# A nanobody against a cyanobacterial PD-(D/E)XK nuclease

The surface this nanobody covers is mostly helical, with a strand and nearby loops along one side. It mixes methionines and a tryptophan with polar and charged side chains. It belongs to a PD-(D/E)XK nuclease family protein from Cyanophyceae, and the sequence used may be a single domain of that protein.

Target sequence: MQHAKPYWDSIEPVLQDIHEVRLVEGSVFHYDLSYAGRVDCVASYKGIPCVCDWKTADKPKGSVERLRDSPLQLAAYMGAVNQFYQEYGIHLRHALLVVAVPEMPAEVFWFEPDNMMIYWQQWERRVGEFWQRRGTMTPSSI

Starting nanobody: QVQLQESGGGLVQPGGSLRLSCAASGTPLSYFTTGWYRQAPGKERELVASISSLGITKYAESVEGRFTISRDNVKNTLYLQMNSLKPEDTAMYYCRDYFSGSWGQGTQVTVSS

The two are predicted to dock like this:
Amino acid sequence: MQHAKPYWDSIEPVLQDIHEVRLVEGSVFHYDLSYAGRVDCVASYKGIPCVCDWKTADKPKGSVERLRDSPLQLAAYMGAVNQFYQEYGIHLRHALLVVAVPEMPAEVFWFEPDNMMIYWQQWERRVGEFWQRRGTMTPSSI
Amino acid sequence: QVQLQESGGGLVQPGGSLRLSCAASGTPLSYFTTGWYRQAPGKERELVASISSLGITKYAESVEGRFTISRDNVKNTLYLQMNSLKPEDTAMYYCRDYFSGSWGQGTQVTVSS
């Protein structure tokens, strides 16, 4: 039951809408807020540049509320990409989360700029609280 | 897309004051941490002051007590009040939005006797 094919079949149709891949499993760093991570993908979804993340699940999530911290993580990735890869002309405002579910079409969560700004505010607060509490500790990777 | 435009730089004597402005368009500044940076010739850009979306401020040690960062959410404008200016403050000053990574074009501050 751990074969990858059912998850691949789930996500493959969505991949047909993804083009202009700029980054795959790329290391990113936000120097001003001192956090780092690895982003799954930066590409265009239906012609719109975005940060992309891939998840697997046994059952559909059904709503954004059930994604827990994934939207915050997407905002963190986006801010880091925008700062770290600025010299390459990358300026992201959207995010894509794709959840592969066996024997079903993948769940697609598309986040507009207003969504991402709200999640970024929450992420900034979390990073600020982390540094105030711990002094000079480097934040964990996301 | 966020666009940032700095103004208010100029030539001033040591001990003088200037107020820099950074007008933003494309999104409210209240959503982001924004900051003032400066770059002297031959040096890297350095953080001067930042203000978070909640209004929490941070200052470089070299300017603390002399500079004040503030934000007007109605005018969507970031400010840097610079008092007791020193020749070492001479630099091109930039504002930056931490989420988009956008920079303004910069405004020159020159402090000379």

All structures and effects on binding here are a model's plausible estimates, and none has been measured. Residues are numbered sequentially along each chain, not by an antibody scheme. Each trial makes one mutation in the binder and compares the result with the best design so far.

## The CDR3 and CDR2 edges

The first trial, S100→T in CDR3, leaves predicted affinity about the same. Serine only grazes the target's N82 and H91, and threonine does likewise. The added methyl group finds nothing new to rest on, and the starting design stays.

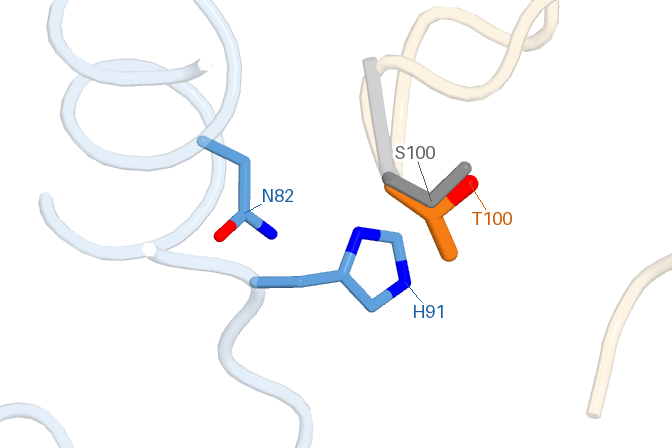
S100→T beside target N82 and H91, with the old side chain in gray, the new one in orange and the target's residues in blue. Here and below, any dashes link polar atoms that lie close in one sampled model; the text follows the consensus of the predictions, so the two can differ.

With L54→E in CDR2, the design is expected to be a stronger binder. Leucine lies against the target's R125 but cannot answer its positive charge. Glutamate keeps that packing and adds a salt bridge, which probably accounts for the gain. E54 is carried forward.

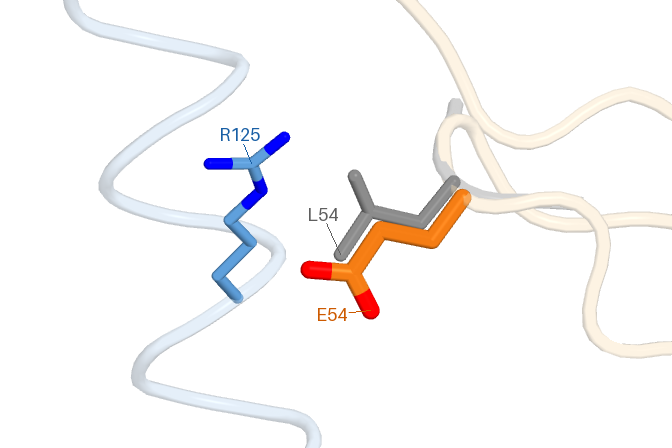
L54→E beside target R125.

Next door, S53→Y ranks about level with the best design so far. Serine hardly reaches the target's Q121 and E124, whereas tyrosine packs against both. Elsewhere, the backbone hydrogen bond from binder G101 to target Q86 disappears. Gain and loss may cancel, and serine stays.

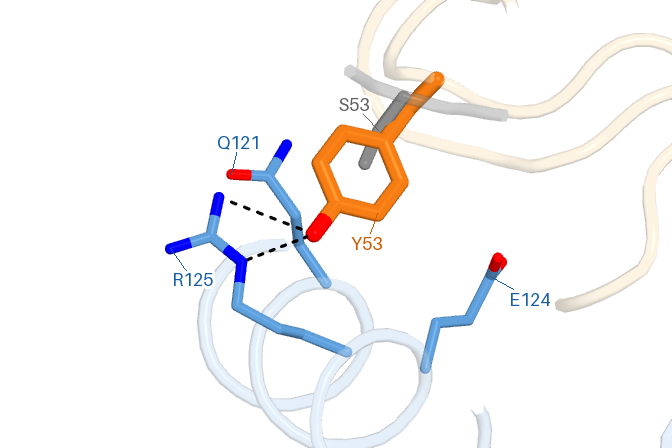
S53→Y with target Q121, E124 and R125.

G101→K in CDR3 ranks far lower. Glycine hydrogen-bonds through its backbone to the target's Q86, but with lysine the model cannot place the binder with confidence. There are no new contacts to interpret, though the loop may need glycine's small size or its freedom to adopt unusual backbone angles.

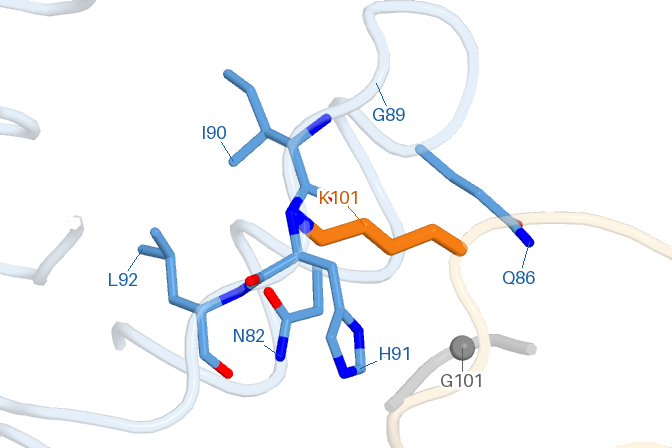
G101→K, laid onto the earlier design's pose, with target N82, Q86 and G89 to L92.

## Around target M117, W120 and E124

Predicted affinity is higher with F32→I in CDR1. Phenylalanine packs on the target's M117 and W120, while isoleucine keeps only W120. However, the backbone of binder S30 gains a hydrogen bond to target Q121. The smaller side chain may let CDR1 settle more favorably against the helix. I32 joins E54 in the best design so far.

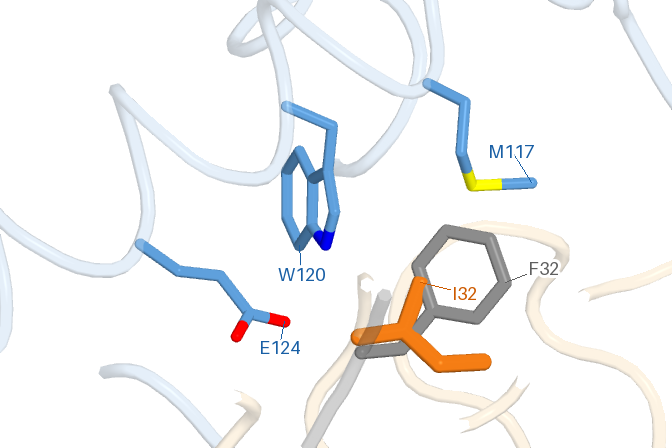
F32→I with target M117, W120 and E124.

F99→L in CDR3 makes little difference to the ranking. Phenylalanine sits in a hydrophobic pocket formed by the target's M78, G79, M116, M117 and W120, and its backbone hydrogen-bonds to target N82. Leucine gives up G79 and M116 but holds the rest, including the hydrogen bond. A sizable aliphatic group seems sufficient here, but F99 stays.

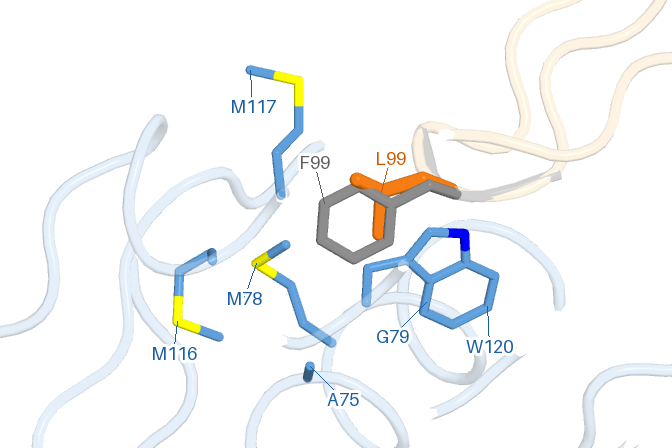
F99→L among target A75, M78, G79, M116, M117 and W120.

S53→L is expected to give a much weaker binder. Leucine packs on the target's Q121 and E124, which serine only brushes, but binder S30 loses its bond to Q121 and binder Y31 loses contact with target I118. The cost may lie in disturbing CDR1. Bulk alone is a poor explanation, since tyrosine was tolerated here, although that trial preceded F32→I.

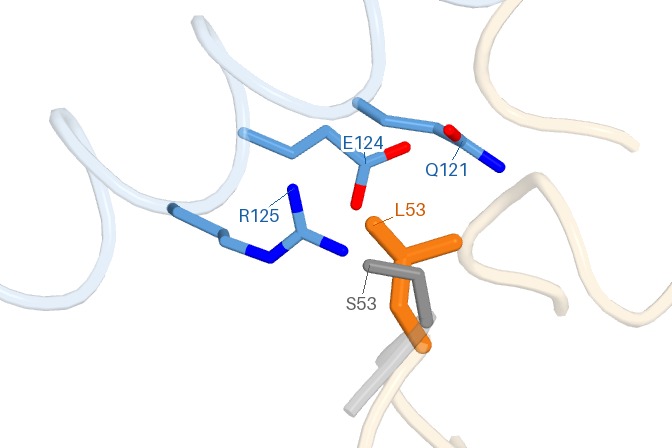
S53→L with target Q121, E124 and R125.

T33→H in CDR1 also ranks far lower. Threonine hydrogen-bonds to the target's E124 through both backbone and side chain. Histidine keeps the backbone bond and packs on target L33 and E124, but loses the side-chain bond. Binder S53 gains a backbone bond to E124, while binder P28 and Y31 come away from target M117 and I118, respectively. A compact hydroxyl probably suits this carboxylate better than a ring that unsettles the loop.

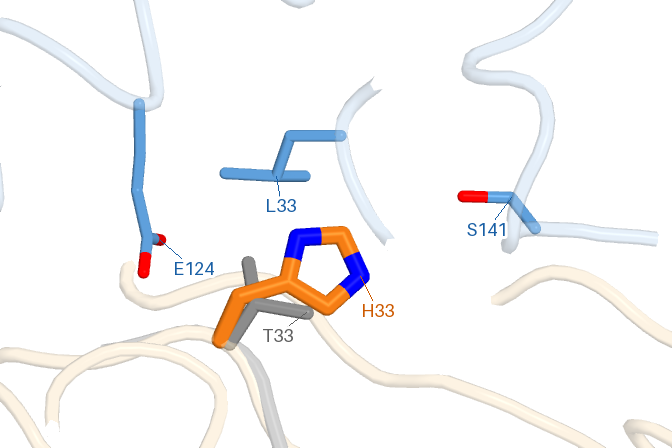
T33→H with target L33, E124 and S141.

F99→S brings a large drop in predicted affinity. Where phenylalanine fills the pocket around the target's methionines and W120, the serine variant yields no reliable binding arrangement. Given that leucine was tolerated, the likely problem is the loss of hydrophobic bulk.

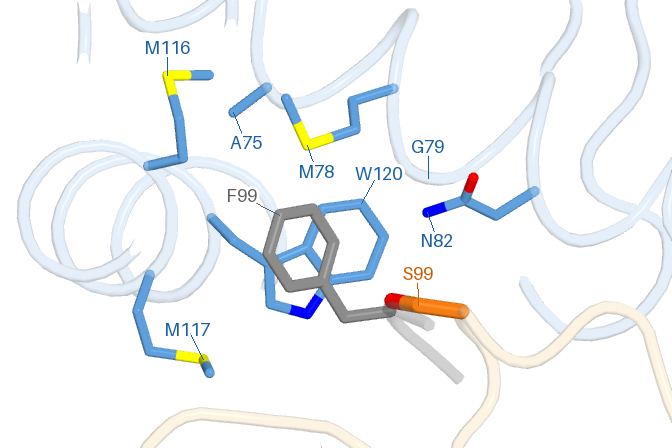
F99→S, laid onto the earlier design's pose, with target A75, M78, G79, N82, M116, M117 and W120.

## Along the helix from target M117 to R125

Y31→T in CDR1 ranks lower. Tyrosine lies across the target's M117, I118 and Q121, whereas threonine reaches only M117. The bond from binder S30 to Q121 goes too. Threonine appears too short to cover this stretch of helix.

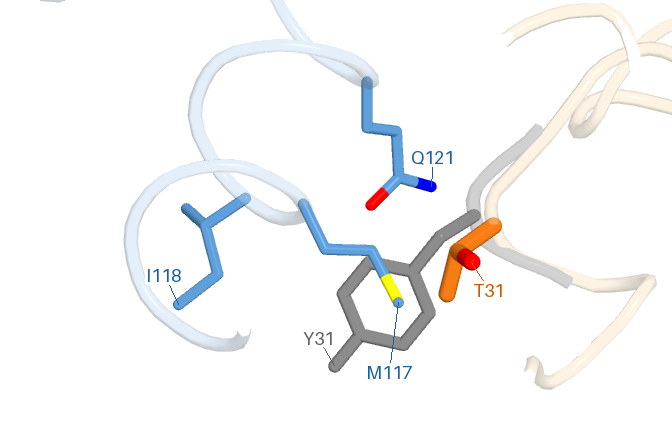
Y31→T with target M117, I118 and Q121.

E54→L, which restores the original residue, is expected to give a weaker binder. Leucine still packs on the target's R125, but the salt bridge is gone. This comparison has now been made with either phenylalanine or isoleucine at binder position 32, and both results support the charge pair as the source of the benefit.

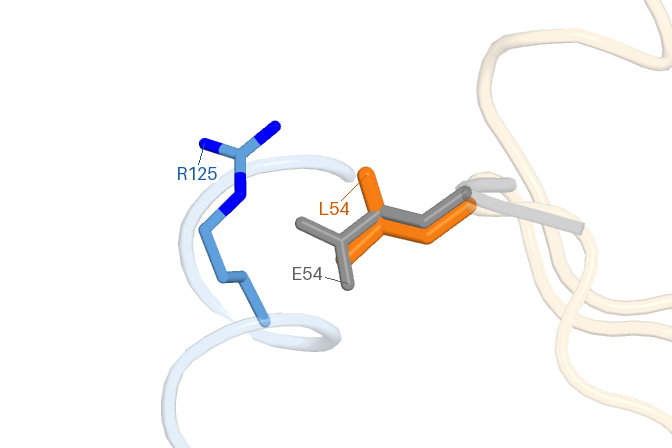
E54→L beside target R125.

Predicted affinity is lower with Y31→W. Tryptophan retains tyrosine's contacts with the target's M117 and I118 but loses Q121, and binder S30 again loses its bond to that glutamine. Since both a smaller and a larger residue give up these interactions, tyrosine's particular shape seems to matter.

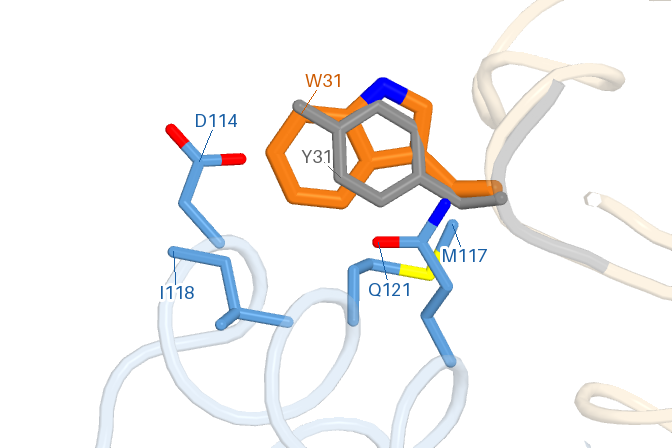
Y31→W with target D114, M117, I118 and Q121.

## The pocket under CDR3 and its rim

S100→W is expected to make a stronger binder. Serine only skims the target's N82 and H91, while tryptophan extends to pack on R93 and P113. An indole ring suits both the flat face of an arginine and the ring of a proline, surfaces that threonine did not reach.

Elsewhere, binder F99 gains contact with target A75, binder S53 gains a backbone bond to target E124, and binder R96 stops packing on target Q83. The benefit may therefore include a small reseating of the binder. W100 is carried forward with I32 and E54.

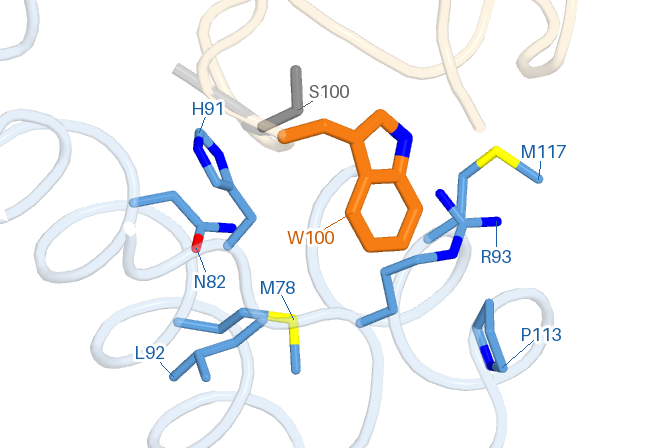
S100→W with target R93 and P113 and nearby M78, N82, H91, L92 and M117.

F99→Q ranks far below this new best. Of the pocket that phenylalanine fills, glutamine touches only the target's W120, and the backbone bond to target N82 is lost. Binder S53 also loses its hydrogen bonds to target E124. Glutamine is about as long as leucine, so its polar amide is the likely mismatch among these methionines.

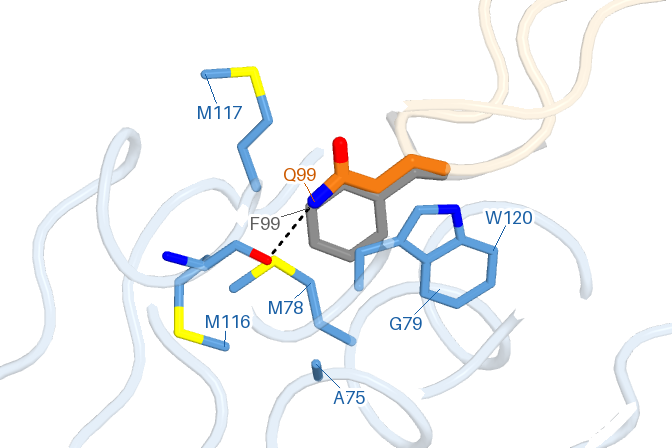
F99→Q among target A75, M78, G79, M116, M117 and W120.

F99→H lowers predicted affinity, though less severely. Histidine hydrogen-bonds to the target's N82, but keeps only W120 from phenylalanine's packing partners. Other contacts shift: binder G26, S53 and R96 gain interactions with target R93, Q121 and D32, respectively. Meanwhile, binder P28 leaves target M117, binder Y37 loses its hydrogen bond to D32, and S53 loses its backbone bond to target E124. A polar ring apparently cannot replace a hydrophobic one here.

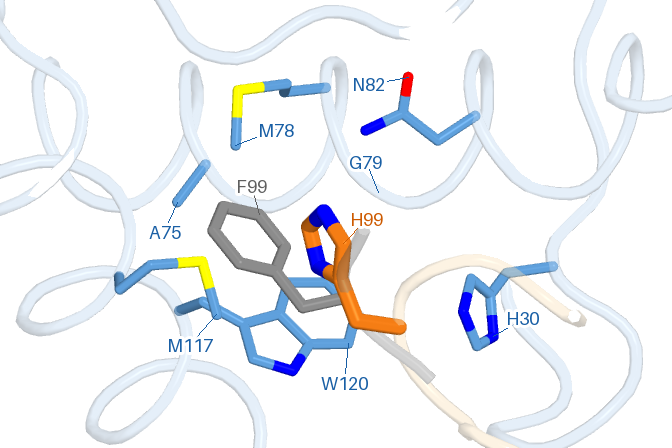
F99→H with target H30, A75, M78, G79, N82, M117 and W120.

## Beside target H30 and Q132

Y98→W in CDR3 leaves the ranking essentially unchanged. Both rings pack on the target's H30, D32 and L33, and the backbone bond to H30 persists. Binder R96 regains target Q83, while binder S53 loses its bonds to target E124. The site seems to accept either aromatic residue, and tyrosine stays.

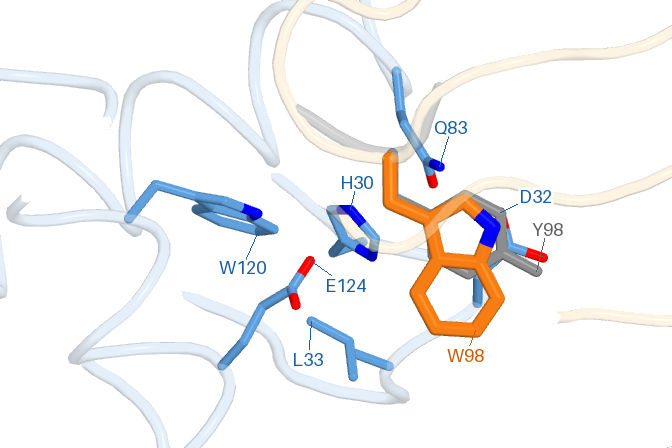
Y98→W with target H30, D32, L33, Q83, W120 and E124.

With I56→M in CDR2, predicted affinity holds about steady. Isoleucine makes only a glancing contact with the target's Q132, and methionine makes no consistent contact at all. The position appears peripheral, and the mutation is not kept.

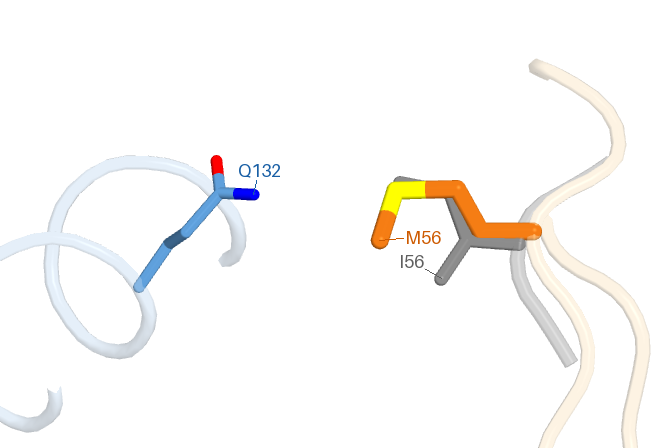
I56→M near target Q132.

Y98→I is expected to be a much weaker binder. Isoleucine keeps tyrosine's backbone bond to the target's H30 and its packing on H30, D32 and L33, and it also touches target W120. Binder Q1 gains a hydrogen bond to target R93. Binder S53 loses its backbone bond to target E124, but that happened with tryptophan at no evident cost. The contacts do not explain the drop, although a flat ring may fit here better than a branched side chain.

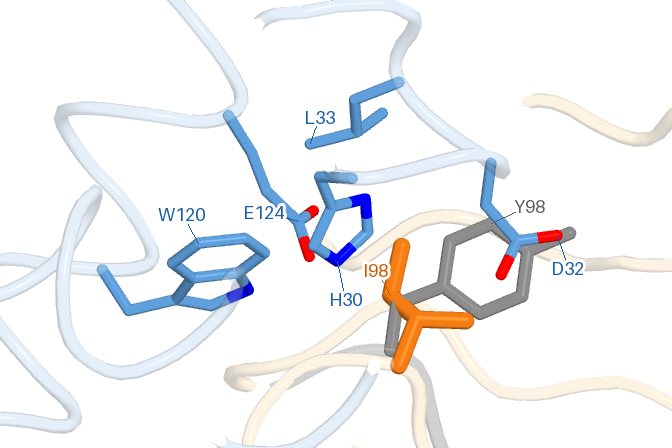
Y98→I with target H30, D32, L33, W120 and E124.

## The assembled interface

The best design overall carries F32→I + L54→E + S100→W. It ranks far above the starting nanobody, and its interface is predicted with confidence.

Final sequence: QVQLQESGGGLVQPGGSLRLSCAASGTPLSYITTGWYRQAPGKERELVASISSEGITKYAESVEGRFTISRDNVKNTLYLQMNSLKPEDTAMYYCRDYFWGSWGQGTQVTVSS

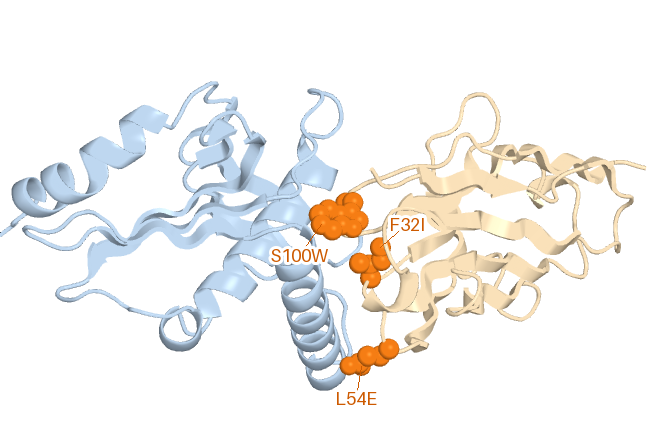
The whole final complex, with the target in pale blue, the binder in pale orange and the side chains that differ from the start as orange spheres.

## What this target wants from a binder

The predictions favor a large hydrophobic residue at binder position 99, filling the pocket around target M78, M116, M117 and W120. Phenylalanine and leucine both serve, while serine, glutamine and histidine are disfavored. On either side, the predictions favor an aromatic ring at binder position 98, against target H30, D32 and L33, and tryptophan at 100, reaching target R93 and P113. Glycine at binder position 101 is strongly preferred to lysine.

Along the target helix, the favored binder residues are tyrosine at 31 across M117, I118 and Q121, isoleucine at 32 against W120, threonine at 33 bonding to E124, and glutamate at 54 pairing with R125. Serine is adequate at binder position 53, and position 56 shows no preference between the residues tried. Binder Y37 and R96 engage target D32, and binder R96 and W103 engage target Q86, but these positions were never varied, so their importance is untested.

The predictions argue against polar residues in the pocket, resizing binder Y31, and bulk at binder positions 33 or 53 that disturbs CDR1. They also warn against judging a mutation by added contact alone: histidine at 33, leucine at 53 and isoleucine at 98 each make new packing contacts, yet all rank far lower.